Design review of a minibinder against a Nudix hydrolase domain

A phenylalanine on a strand, just ahead of a loop rich in nonpolar side chains, was the most distinctive residue of this site on the target, a Nudix hydrolase domain-containing protein. The starting design was an 80-residue minibinder that met it with two helices and nearby loops. All structures, and all verdicts on binding, were computed rather than measured.

Target sequence: MKEKITASLLITTEDKILIQDNGNKRMKLPGVVKKGQYTIKQTAEQFARKLDKEIKVGGILFVVEEKKPFKGLIFETMVNDTAFVFNTRNQSEFKVRHPYAWLDFDYLDQLDIADELKQLIISNQVIKSSVPLINLH

Starting binder sequence: SDLYDLLDAEGRAEVRQAGLAYVRAVLEQARRRGEPPPSPDVIIDALRKYLIEFFDVAVSRREVRAIYEEAVAIYNRENN

A model of the two together, with the target as the first chain:
């Protein structure tokens, strides 16, 4: 089993969300794998600064744990990703390039994230300080 | 589309080293089984999938091919 820990960012405008397309037809939240020498919060902050200098990283909205099979050329395994999804504050759409793009909320069904998170994005509800764990199977 | 645009030097080195190790493992498995290695395109496609899914990175096919070519060169020197 491969274990990875990811810092992911929820970056939205009034009608768009920033997504990451790594070229495998799966659009996801922007994220980066945590390195051992940095905390998960430091990882999120460093990543956000590389996307745009104006982004402020807030608290953790969700922790999402997902197990997916990997079928490779020389081995098969399960990949368990524990993603810490951080809130952000941003006033406007900033310029991005591949693998990042702005996705209109009308197309959220194309985003590979939990339906519960999609509903929170669509409803534009203020997320309280609780940190729910979501298990996907 | 380019791996190094949003990674630091350490992150790029980690992904590169993982890619080199992956290709070496593919070549060594074929060698141990007495089989020809998979075609370059098969290895490159598998390597790209591995890097995307394990390291959560966007790598261009050109970057993946470069890693493949370096790994093959290293492997050939060590075994010839």
């Amino acid at each position: 089993m491969k274990e990875k820990i990811t810092a992911s960012l929820l970056i939205t405008t009034e009608d768009k969300i920033l997504i990451q397309d790594n070229g495998n037809k799966r659009m996801k939240l922007p994220g980066v794998v945590k390195k051992g020498q940095y905390t998960i919060k430091q990882t999120a902050e460093q990543f956000a600064r590389k996307l745009d200098k104006e982004i402020k990283v807030g608290g953790i909205l969700f922790v999402v744990e997902e197990k997916k099979p990997f079928k490779g050329l020389i081995f098969e395994t399960m990949v368990n990703d524990t993603a810490f999804v951080f809130n952000t504050r941003n006033q406007s759409e900033f310029k991005v390039r591949h693998p990042y793009a702005w996705l209109d909320f009308d197309y959220l069904d194309q985003l590979d994230i939990a339906d519960e998170l999609k509903q929170l994005i669509i409803s534009n509800q203020v997320i309280k300080s609780s940190v729910p764990l979501i298990n996907l199977h | 589309s380019d791996l190094y645009d949003l990674l630091d030097a350490e992150g790029r080195a980690e992904v590169r080293q993982a890619g080199l190790a992956y290709v070496r493992a593919v070549l060594e498995q074929a060698r141990r089984r007495g089989e020809p290695p998979p075609s370059p395109d098969v290895i490159i496609d598998a390597l790209r999938k591995y890097l995307i899914e394990f390291f959560d990175v966007a790598v261009s096919r050109r970057e993946v091919r470069a890693i493949y070519e370096e790994a093959v060169a290293i492997y050939n020197r060590e075994n010839n």

That phenylalanine was the target's Phe70, and the loop carried Leu73, Ile74 and Phe75. A more polar part of the site included Asn22, Lys35 and Lys50. Each round introduced mutations into the current lead, the best binder so far, which at first was the starting design.

Round 1 altered the binder by p.Asp5His and p.Leu7Val, both in its opening loop. Asp5 had formed a salt bridge with target Arg97, and Leu7 had grazed target Lys50. The predicted grip stayed about as it was, and the mutations were not kept. His5 only brushed target Pro99 and Val7 had no steady partner, suggesting that the salt bridge contributed little.

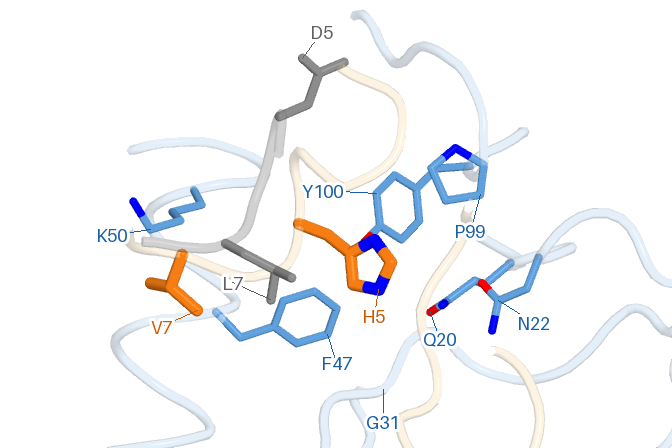
p.Asp5His and p.Leu7Val near target Lys50, Pro99 and Tyr100, with the old binder laid onto the new pose, old side chains in gray, new ones in orange and target residues in blue. Throughout, dashed lines are the polar contacts of just the one model drawn; the text counts only contacts that most of the models share.

Round 2 combined p.Glu14Val in helix 1 with p.Ile52Val in helix 2. Glu14 had made no lasting contact, while Ile52 had rested against target Asn22 and Asn24. In silico, the pair lowered affinity sharply. Val52 only skimmed target Lys4 and Asn22, although binder Asp56 gained a salt bridge to Lys4 and contact with target Val33. The shorter side chain may have fitted less snugly, but its effect could not be separated from that of Val14.

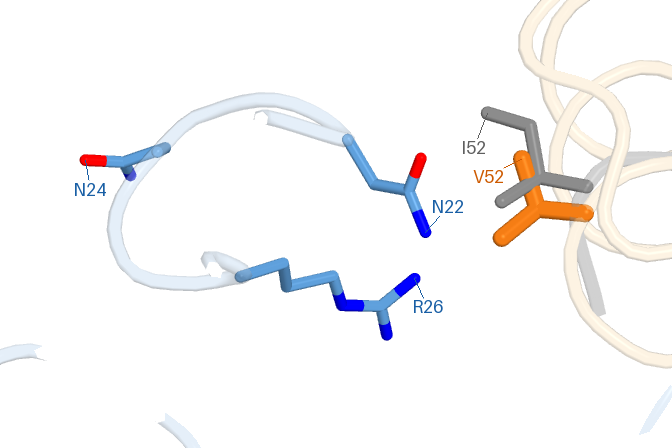
p.Ile52Val beside target Asn22, Asn24 and Arg26.

Round 3 made p.Glu53Asp and p.Phe54Asn in helix 2. Glu53 had a backbone hydrogen bond with target Lys4 and lay against Phe70, while Phe54 nestled among target Lys2, Phe70, Phe75, Thr77 and Val79. The mutant was expected to bind far less avidly than the current lead. Asp53 preserved the old contacts, but Asn54 reached only Lys2, with which it hydrogen-bonded, and binder Lys49 came away from Phe70. Removing an aromatic ring from a largely hydrophobic patch was the likeliest cause.

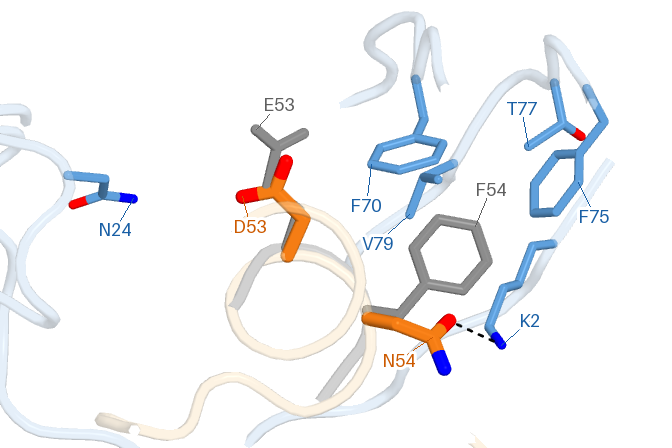
p.Phe54Asn and p.Glu53Asp with target Lys2, Phe70, Phe75 and Val79.

Round 4 tried p.Glu53Gln and p.Phe55Met. Glu53 had engaged target Lys4 and Phe70, and Phe55, also in helix 2, had just reached target Val33. The predicted call was greatly reduced binding. Both new residues kept those contacts, while binder Asp56 met Val33 and binder Asp5 lost its bridge to Arg97. These small shifts did not explain so large a drop.

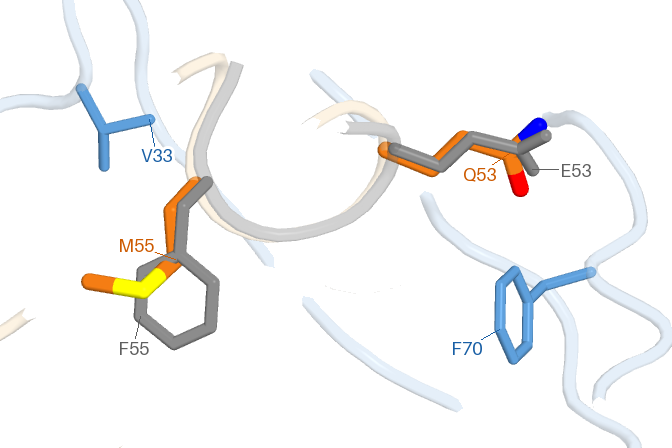
p.Glu53Gln and p.Phe55Met with target Val33 and Phe70.

Round 5 paired p.Ile43Met with p.Glu53Lys in helix 2. Ile43 had lightly touched target Leu73, and Glu53 had lain by Lys4 and Phe70. The model rated this a likely poorer binder than the current lead. Met43 remained marginal, and Lys53 kept the old contacts and added target Val79. However, binder Val42 left Leu73, and binder Lys49 lost both Phe70 and its hydrogen bond to the backbone of target Lys71. A positive charge near the target's lysines may have displaced the helix.

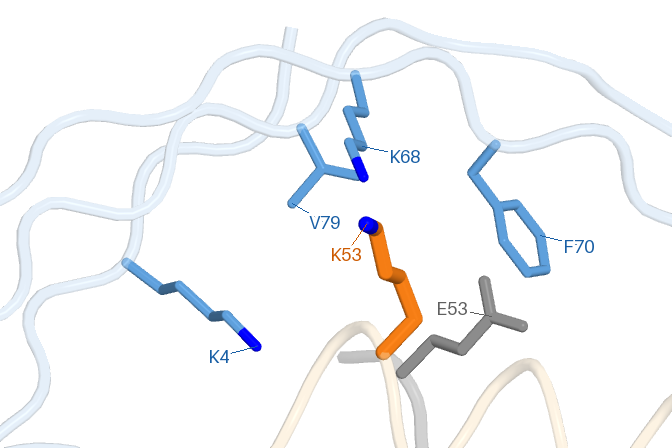
p.Glu53Lys among target Lys4, Lys68, Phe70 and Val79.

Round 6 joined p.Glu10Ala in helix 1 to p.Ile52Val. Glu10 had hydrogen-bonded to target Gln37, and Ile52 had covered Asn22 and Asn24. The variant gave a predicted loss of affinity. Ala10 made no steady contact and Val52 retained only Asn22. Binder Asp56 bridged to target Lys4 but also sat near the like charge of target Asp81. A second setback involving Val52 pointed toward a preference for isoleucine, though valine was never tested alone.

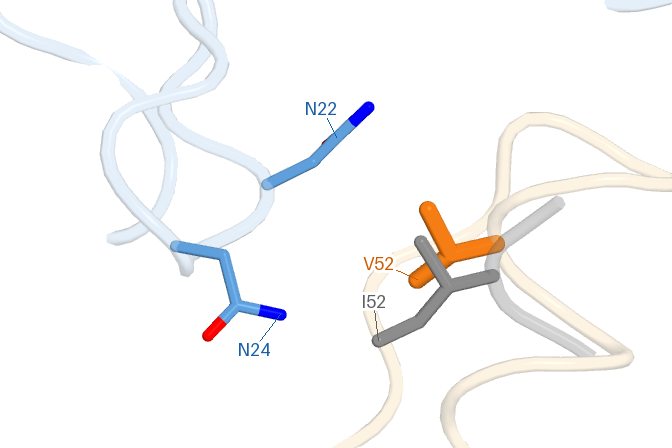
p.Ile52Val next to target Asn22 and Asn24.

Round 7 altered helix 2 by p.Arg48His and p.Phe54Glu. Arg48 had skirted target Asn22 and Gly23, and Phe54 had occupied the patch around Phe70. The modelled grip was thereby loosened greatly. His48 had no stable partner, Glu54 held only a salt bridge to target Lys2, and binder Lys49 lost its bond to Lys71. An ion pair apparently could not replace the buried ring.

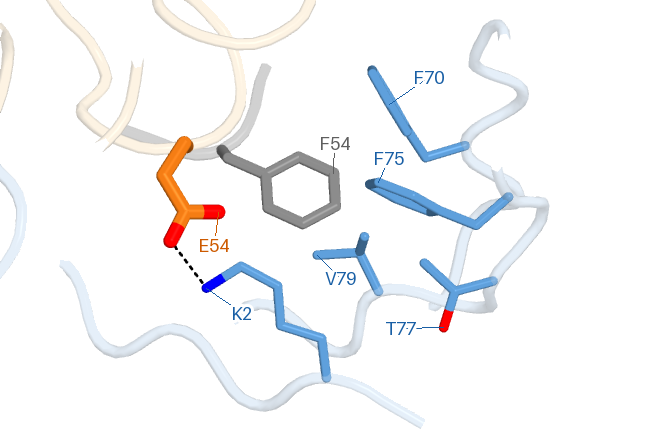
p.Phe54Glu with target Lys2, Phe70, Phe75, Thr77 and Val79.

Round 8 introduced p.Ile52Ala and p.Phe54Leu, replacing the residues that had met the target's asparagines and its Phe70 patch, respectively. In silico, affinity fell steeply. The binder could not be placed reliably, so no new contacts could be read. Shrinking both side chains probably removed too much contact surface, even though both stayed nonpolar.

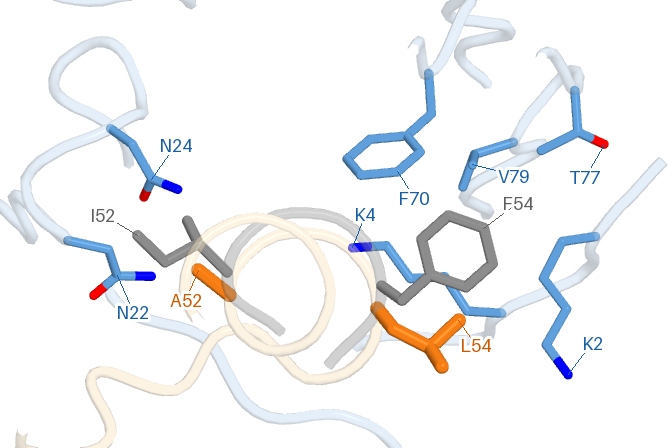
p.Phe54Leu and p.Ile52Ala with target Asn22, Asn24, Phe70 and Val79.

Round 9 made two loop mutations, p.Ser1Thr and p.Val57Ile. Ser1 had been in faint contact with target His98, and Val57 with target Asn22. The mutant was expected to bind less avidly than the current lead. Thr1 leaned on target Arg97, Ile57 had no steady contact, and binder Asp56 picked up target Lys4 and Val33. The contacts offered no clear reason for the decline.

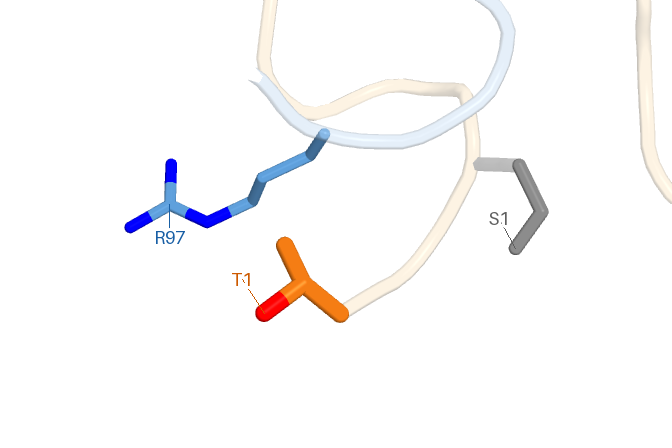
p.Ser1Thr near target Arg97, with the old binder laid onto the new pose.

Round 10 examined p.Gly11Thr in helix 1 and p.Arg48Met in helix 2. Gly11 had grazed target Lys35, as Arg48 had Asn22 and Gly23. The predicted call was essentially unchanged binding, and the current lead stayed. Thr11 still only brushed Lys35, and Met48 just reached Gly23. Neither mutation seemed to make or break anything substantial.

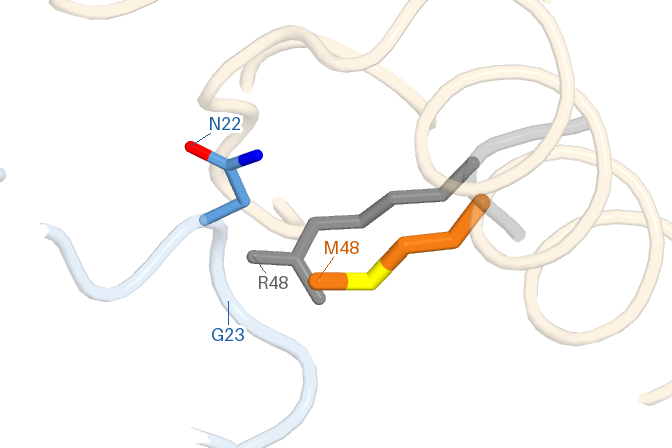
p.Arg48Met beside target Asn22 and Gly23.

Round 11 placed p.Tyr22Val and p.Gln29Asp in helix 1. Binder Tyr22 had lain across target Ile74 and Phe75, and Gln29 against Ile74. By the computation, this was likely a much poorer binder than the current lead. Asp29 still met Ile74, but Val22 had no lasting contact. Valine was probably too short to cover the hydrophobic loop, and a charge beside Ile74 may have added to the cost.

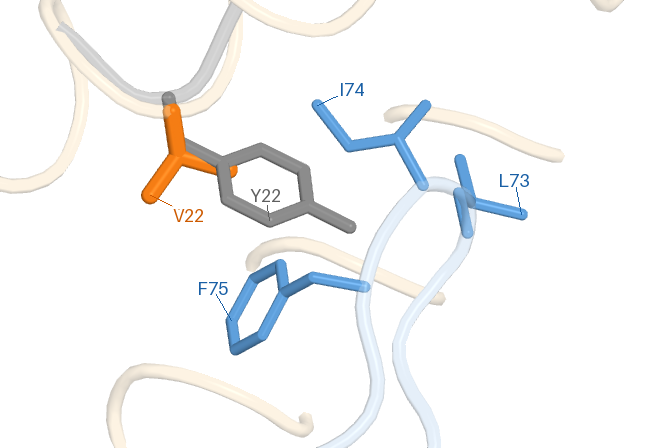
p.Tyr22Val facing target Leu73, Ile74 and Phe75.

Round 12 combined p.Leu7Ala with p.Ile52Glu. Leu7 had been at the edge of target Lys50, and Ile52 against Asn22 and Asn24. The variant showed a loss in predicted affinity. Ala7 had no steady partner, Glu52 only skimmed Asn22 and Gly23, and binder Asp5 lost its bridge to Arg97. This again suggested that isoleucine's shape suited the spot, despite the polar neighbours.

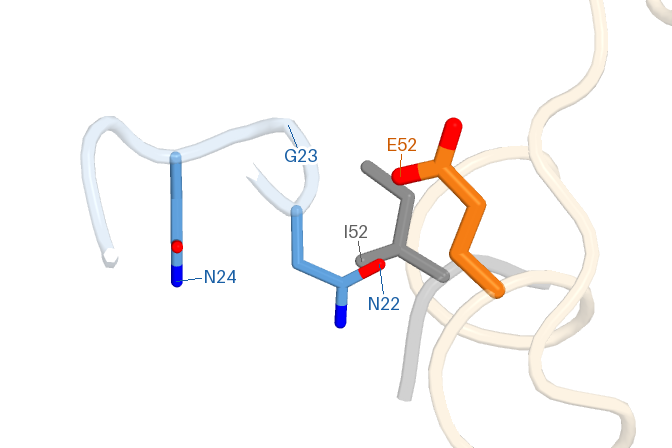
p.Ile52Glu with target Asn22, Gly23 and Asn24.

Round 13 altered the binder by p.Leu6Ile in the opening loop and p.Ala25Arg in helix 1. Leu6 had contacted target Lys50 and Tyr100, with a backbone hydrogen bond to the former, and Ala25 had scarcely reached Ile74. The predicted grip was left much as it was, and neither mutation was carried forward. Ile6 kept the bond and sat against target Phe47 and Tyr100, while Arg25 lay along Ile74 and Phe75. Extra contact with that loop brought no evident net benefit.

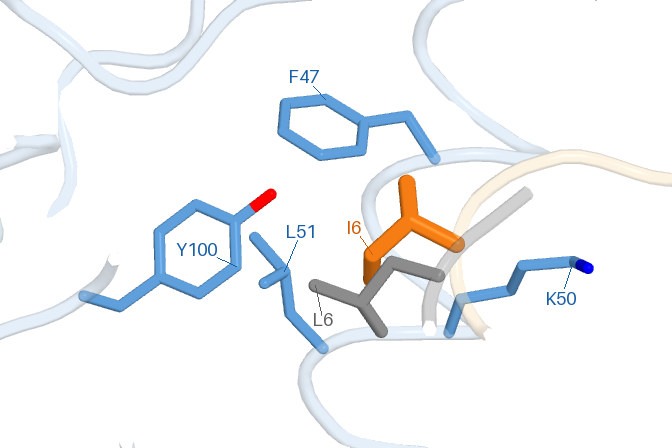
p.Leu6Ile among target Phe47, Lys50, Leu51 and Tyr100.

Round 14 tried p.Phe54Ser and p.Ala58Ile. Phe54 had filled the Phe70 patch, and Ala58, in the loop after helix 2, had sat against target Asn22 and Pro99. In silico, the pair cut affinity severely. No trustworthy bound arrangement emerged. Loss of the ring would fit the earlier rounds at position 54, though crowding by Ile58 was also possible.

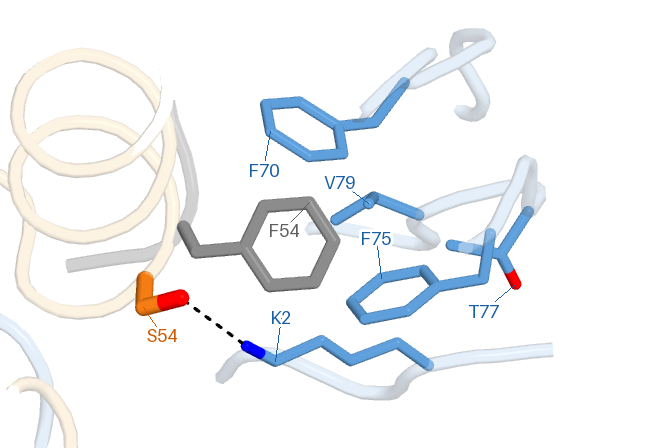
p.Phe54Ser with target Lys2, Phe70, Phe75, Thr77 and Val79.

Round 15 made p.Tyr50Ile and p.Glu53Trp in helix 2. Tyr50 had pressed against target Phe70 and Phe75, and Glu53 had met Lys4 and Phe70. The mutant was expected to bind much less avidly than the current lead. Its position on the target was too uncertain to assign contacts. Removing one ring and adding a larger one a turn away may have spoiled the fit around Phe70.

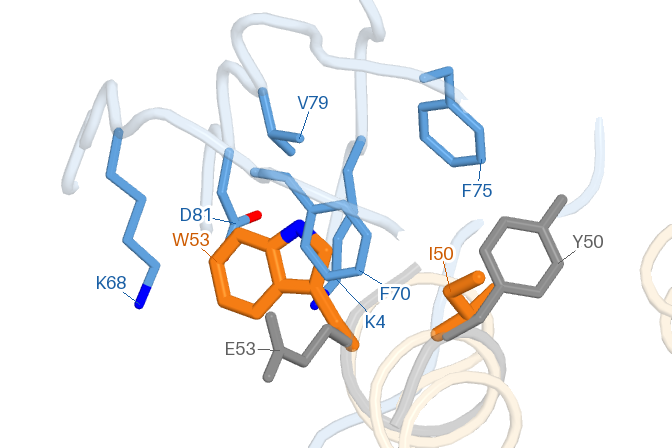
p.Glu53Trp and p.Tyr50Ile with target Lys4, Lys68, Phe70, Phe75 and Val79.

Round 16 looked at p.Ala46Trp and p.Arg48Gly, also in helix 2. Ala46 had abutted target Leu73, and Arg48 had lightly met Asn22 and Gly23. The predicted call was a large reduction in binding. The model settled on no dependable complex. Tryptophan may have been too bulky beside Leu73, and glycine tends to destabilize helices, so either could have been responsible.

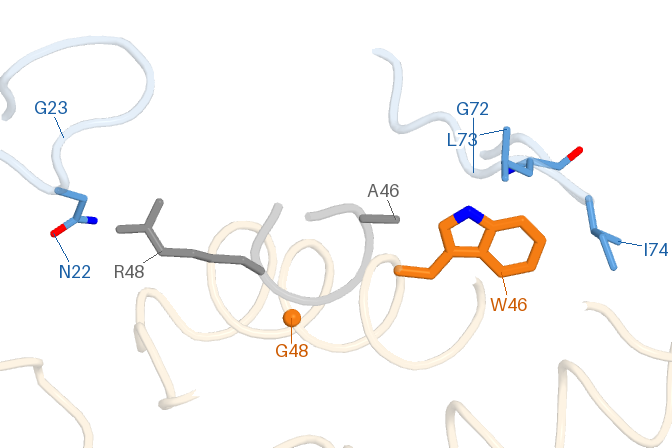
p.Ala46Trp and p.Arg48Gly with target Asn22, Gly23, Gly72, Leu73 and Ile74.

Round 17 paired p.Tyr22Phe with p.Pro38Trp, the latter in the loop between the helices. Tyr22 had spanned target Ile74 and Phe75, and Pro38 had grazed Leu73. The prediction made this a likely poorer binder than the current lead. Phe22 kept Phe75 but lost Ile74, while Trp38 settled against Leu73. The tyrosine hydroxyl may have helped seat the ring, or the proline may have held the binder's loop in shape.

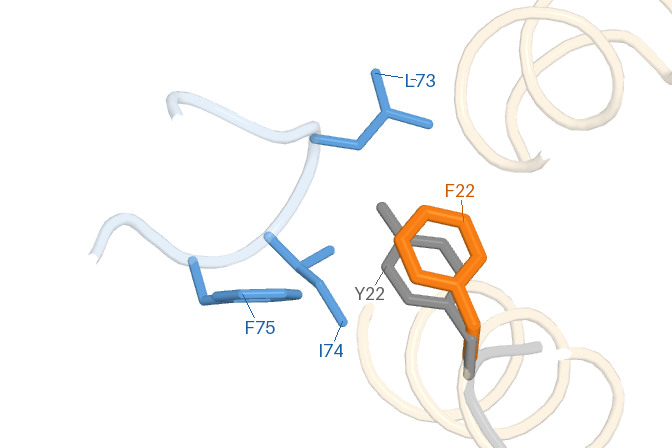
p.Tyr22Phe beside target Leu73, Ile74 and Phe75.

Round 18 combined p.Ala46Asp in helix 2 with p.Asp56Asn in the following loop. Ala46 had touched target Leu73, while Asp56 had hydrogen-bonded to target Asn22 and lain against Lys28 in a salt bridge. The variant gave a predicted gain in affinity and became the current lead. Asp46 fitted against target Gly72 and Leu73 and hydrogen-bonded to the Leu73 backbone. Asn56 exchanged the old contacts for a hydrogen bond to the backbone of target Gly31. Short polar side chains gripping the main chain plausibly fixed the binder more firmly, but neither mutation could be credited alone.

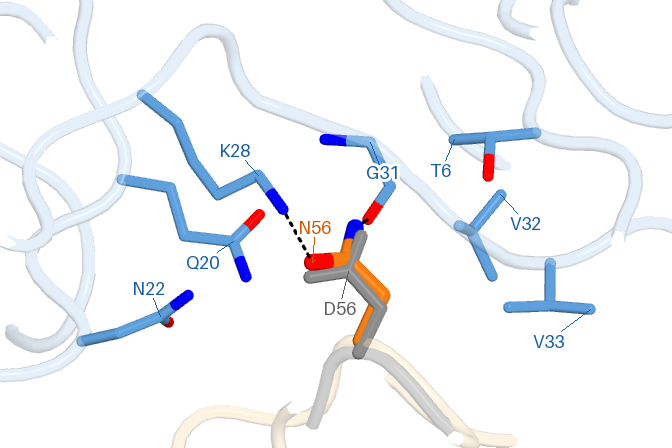
p.Asp56Asn among target Gln20, Asn22, Lys28, Gly31 and Val33.

Round 19 altered that new lead by p.Gly11Asp and p.Glu53Leu. Gly11 had only brushed target Lys35, and Glu53 by then had a salt bridge to target Arg26 besides its contacts with Lys4 and Phe70. The predicted grip was thereby tightened, and both mutations were kept. Asp11 formed salt bridges with target Lys35 and Lys50, while Leu53 retained the backbone bond to Lys4 and lay against target Lys68, Phe70 and Val79. Elsewhere in the binder, Asp8 bridged to Lys50, Tyr22 reached Phe70 and Asn56 bonded to target Asn22, though Leu6 let go of Lys50. Charge pairing and wider hydrophobic cover could both have contributed.

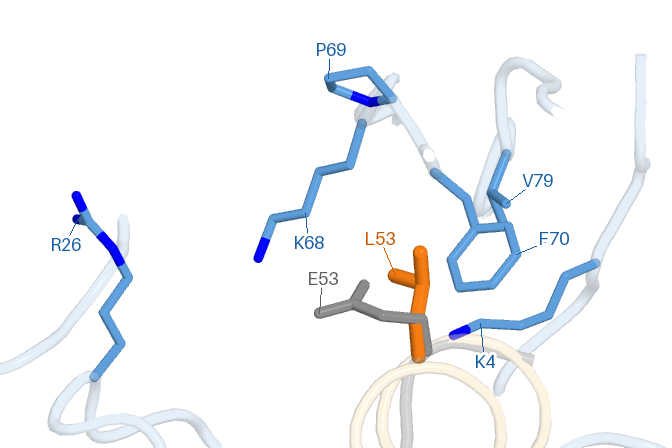
p.Glu53Leu with target Lys4, Arg26, Lys68, Phe70 and Val79.

The best design overall carried p.Gly11Asp, p.Ala46Asp, p.Glu53Leu and p.Asp56Asn. It was predicted to bind better than the starting design, and its interface was modelled with confidence.

Final binder sequence: SDLYDLLDAEDRAEVRQAGLAYVRAVLEQARRRGEPPPSPDVIIDDLRKYLILFFNVAVSRREVRAIYEEAVAIYNRENN

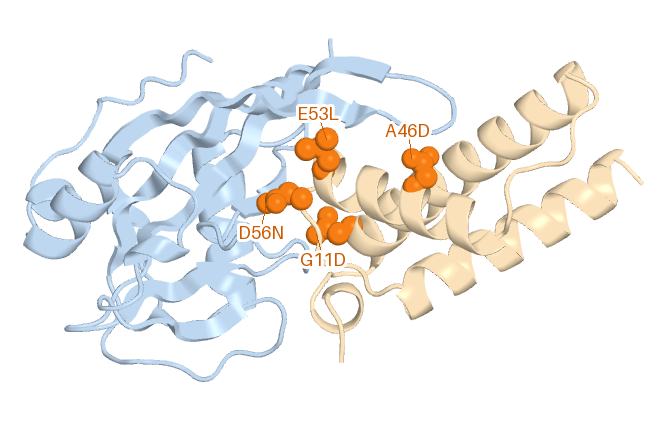
The whole final complex, with the target in pale blue, the binder in pale orange and the side chains that differ from the start as orange spheres.

Taken together, the predictions favored a hydrophobic core over the target's Phe70, Ile74, Phe75 and Val79, supplied by aromatic rings at binder positions 22, 50 and 54 and a leucine at 53, with isoleucine at 52 against target Asn22. Around that core they favored short polar side chains able to bond to the target's backbone, namely aspartate at 46 and asparagine at 56, and an acidic residue at 11 facing target Lys35 and Lys50. Because mutations always came in pairs, each of these preferences remained an inference.

The predictions went against every design that replaced binder Phe54 or Ile52, and against those that removed the ring at 22 or 50, put tryptophan at 46 or 53, or set a lysine at 53 among the target's own. Binder positions 5, 6, 7, 25 and 48 each accepted a substitution with little predicted effect, and so appeared to offer the most freedom.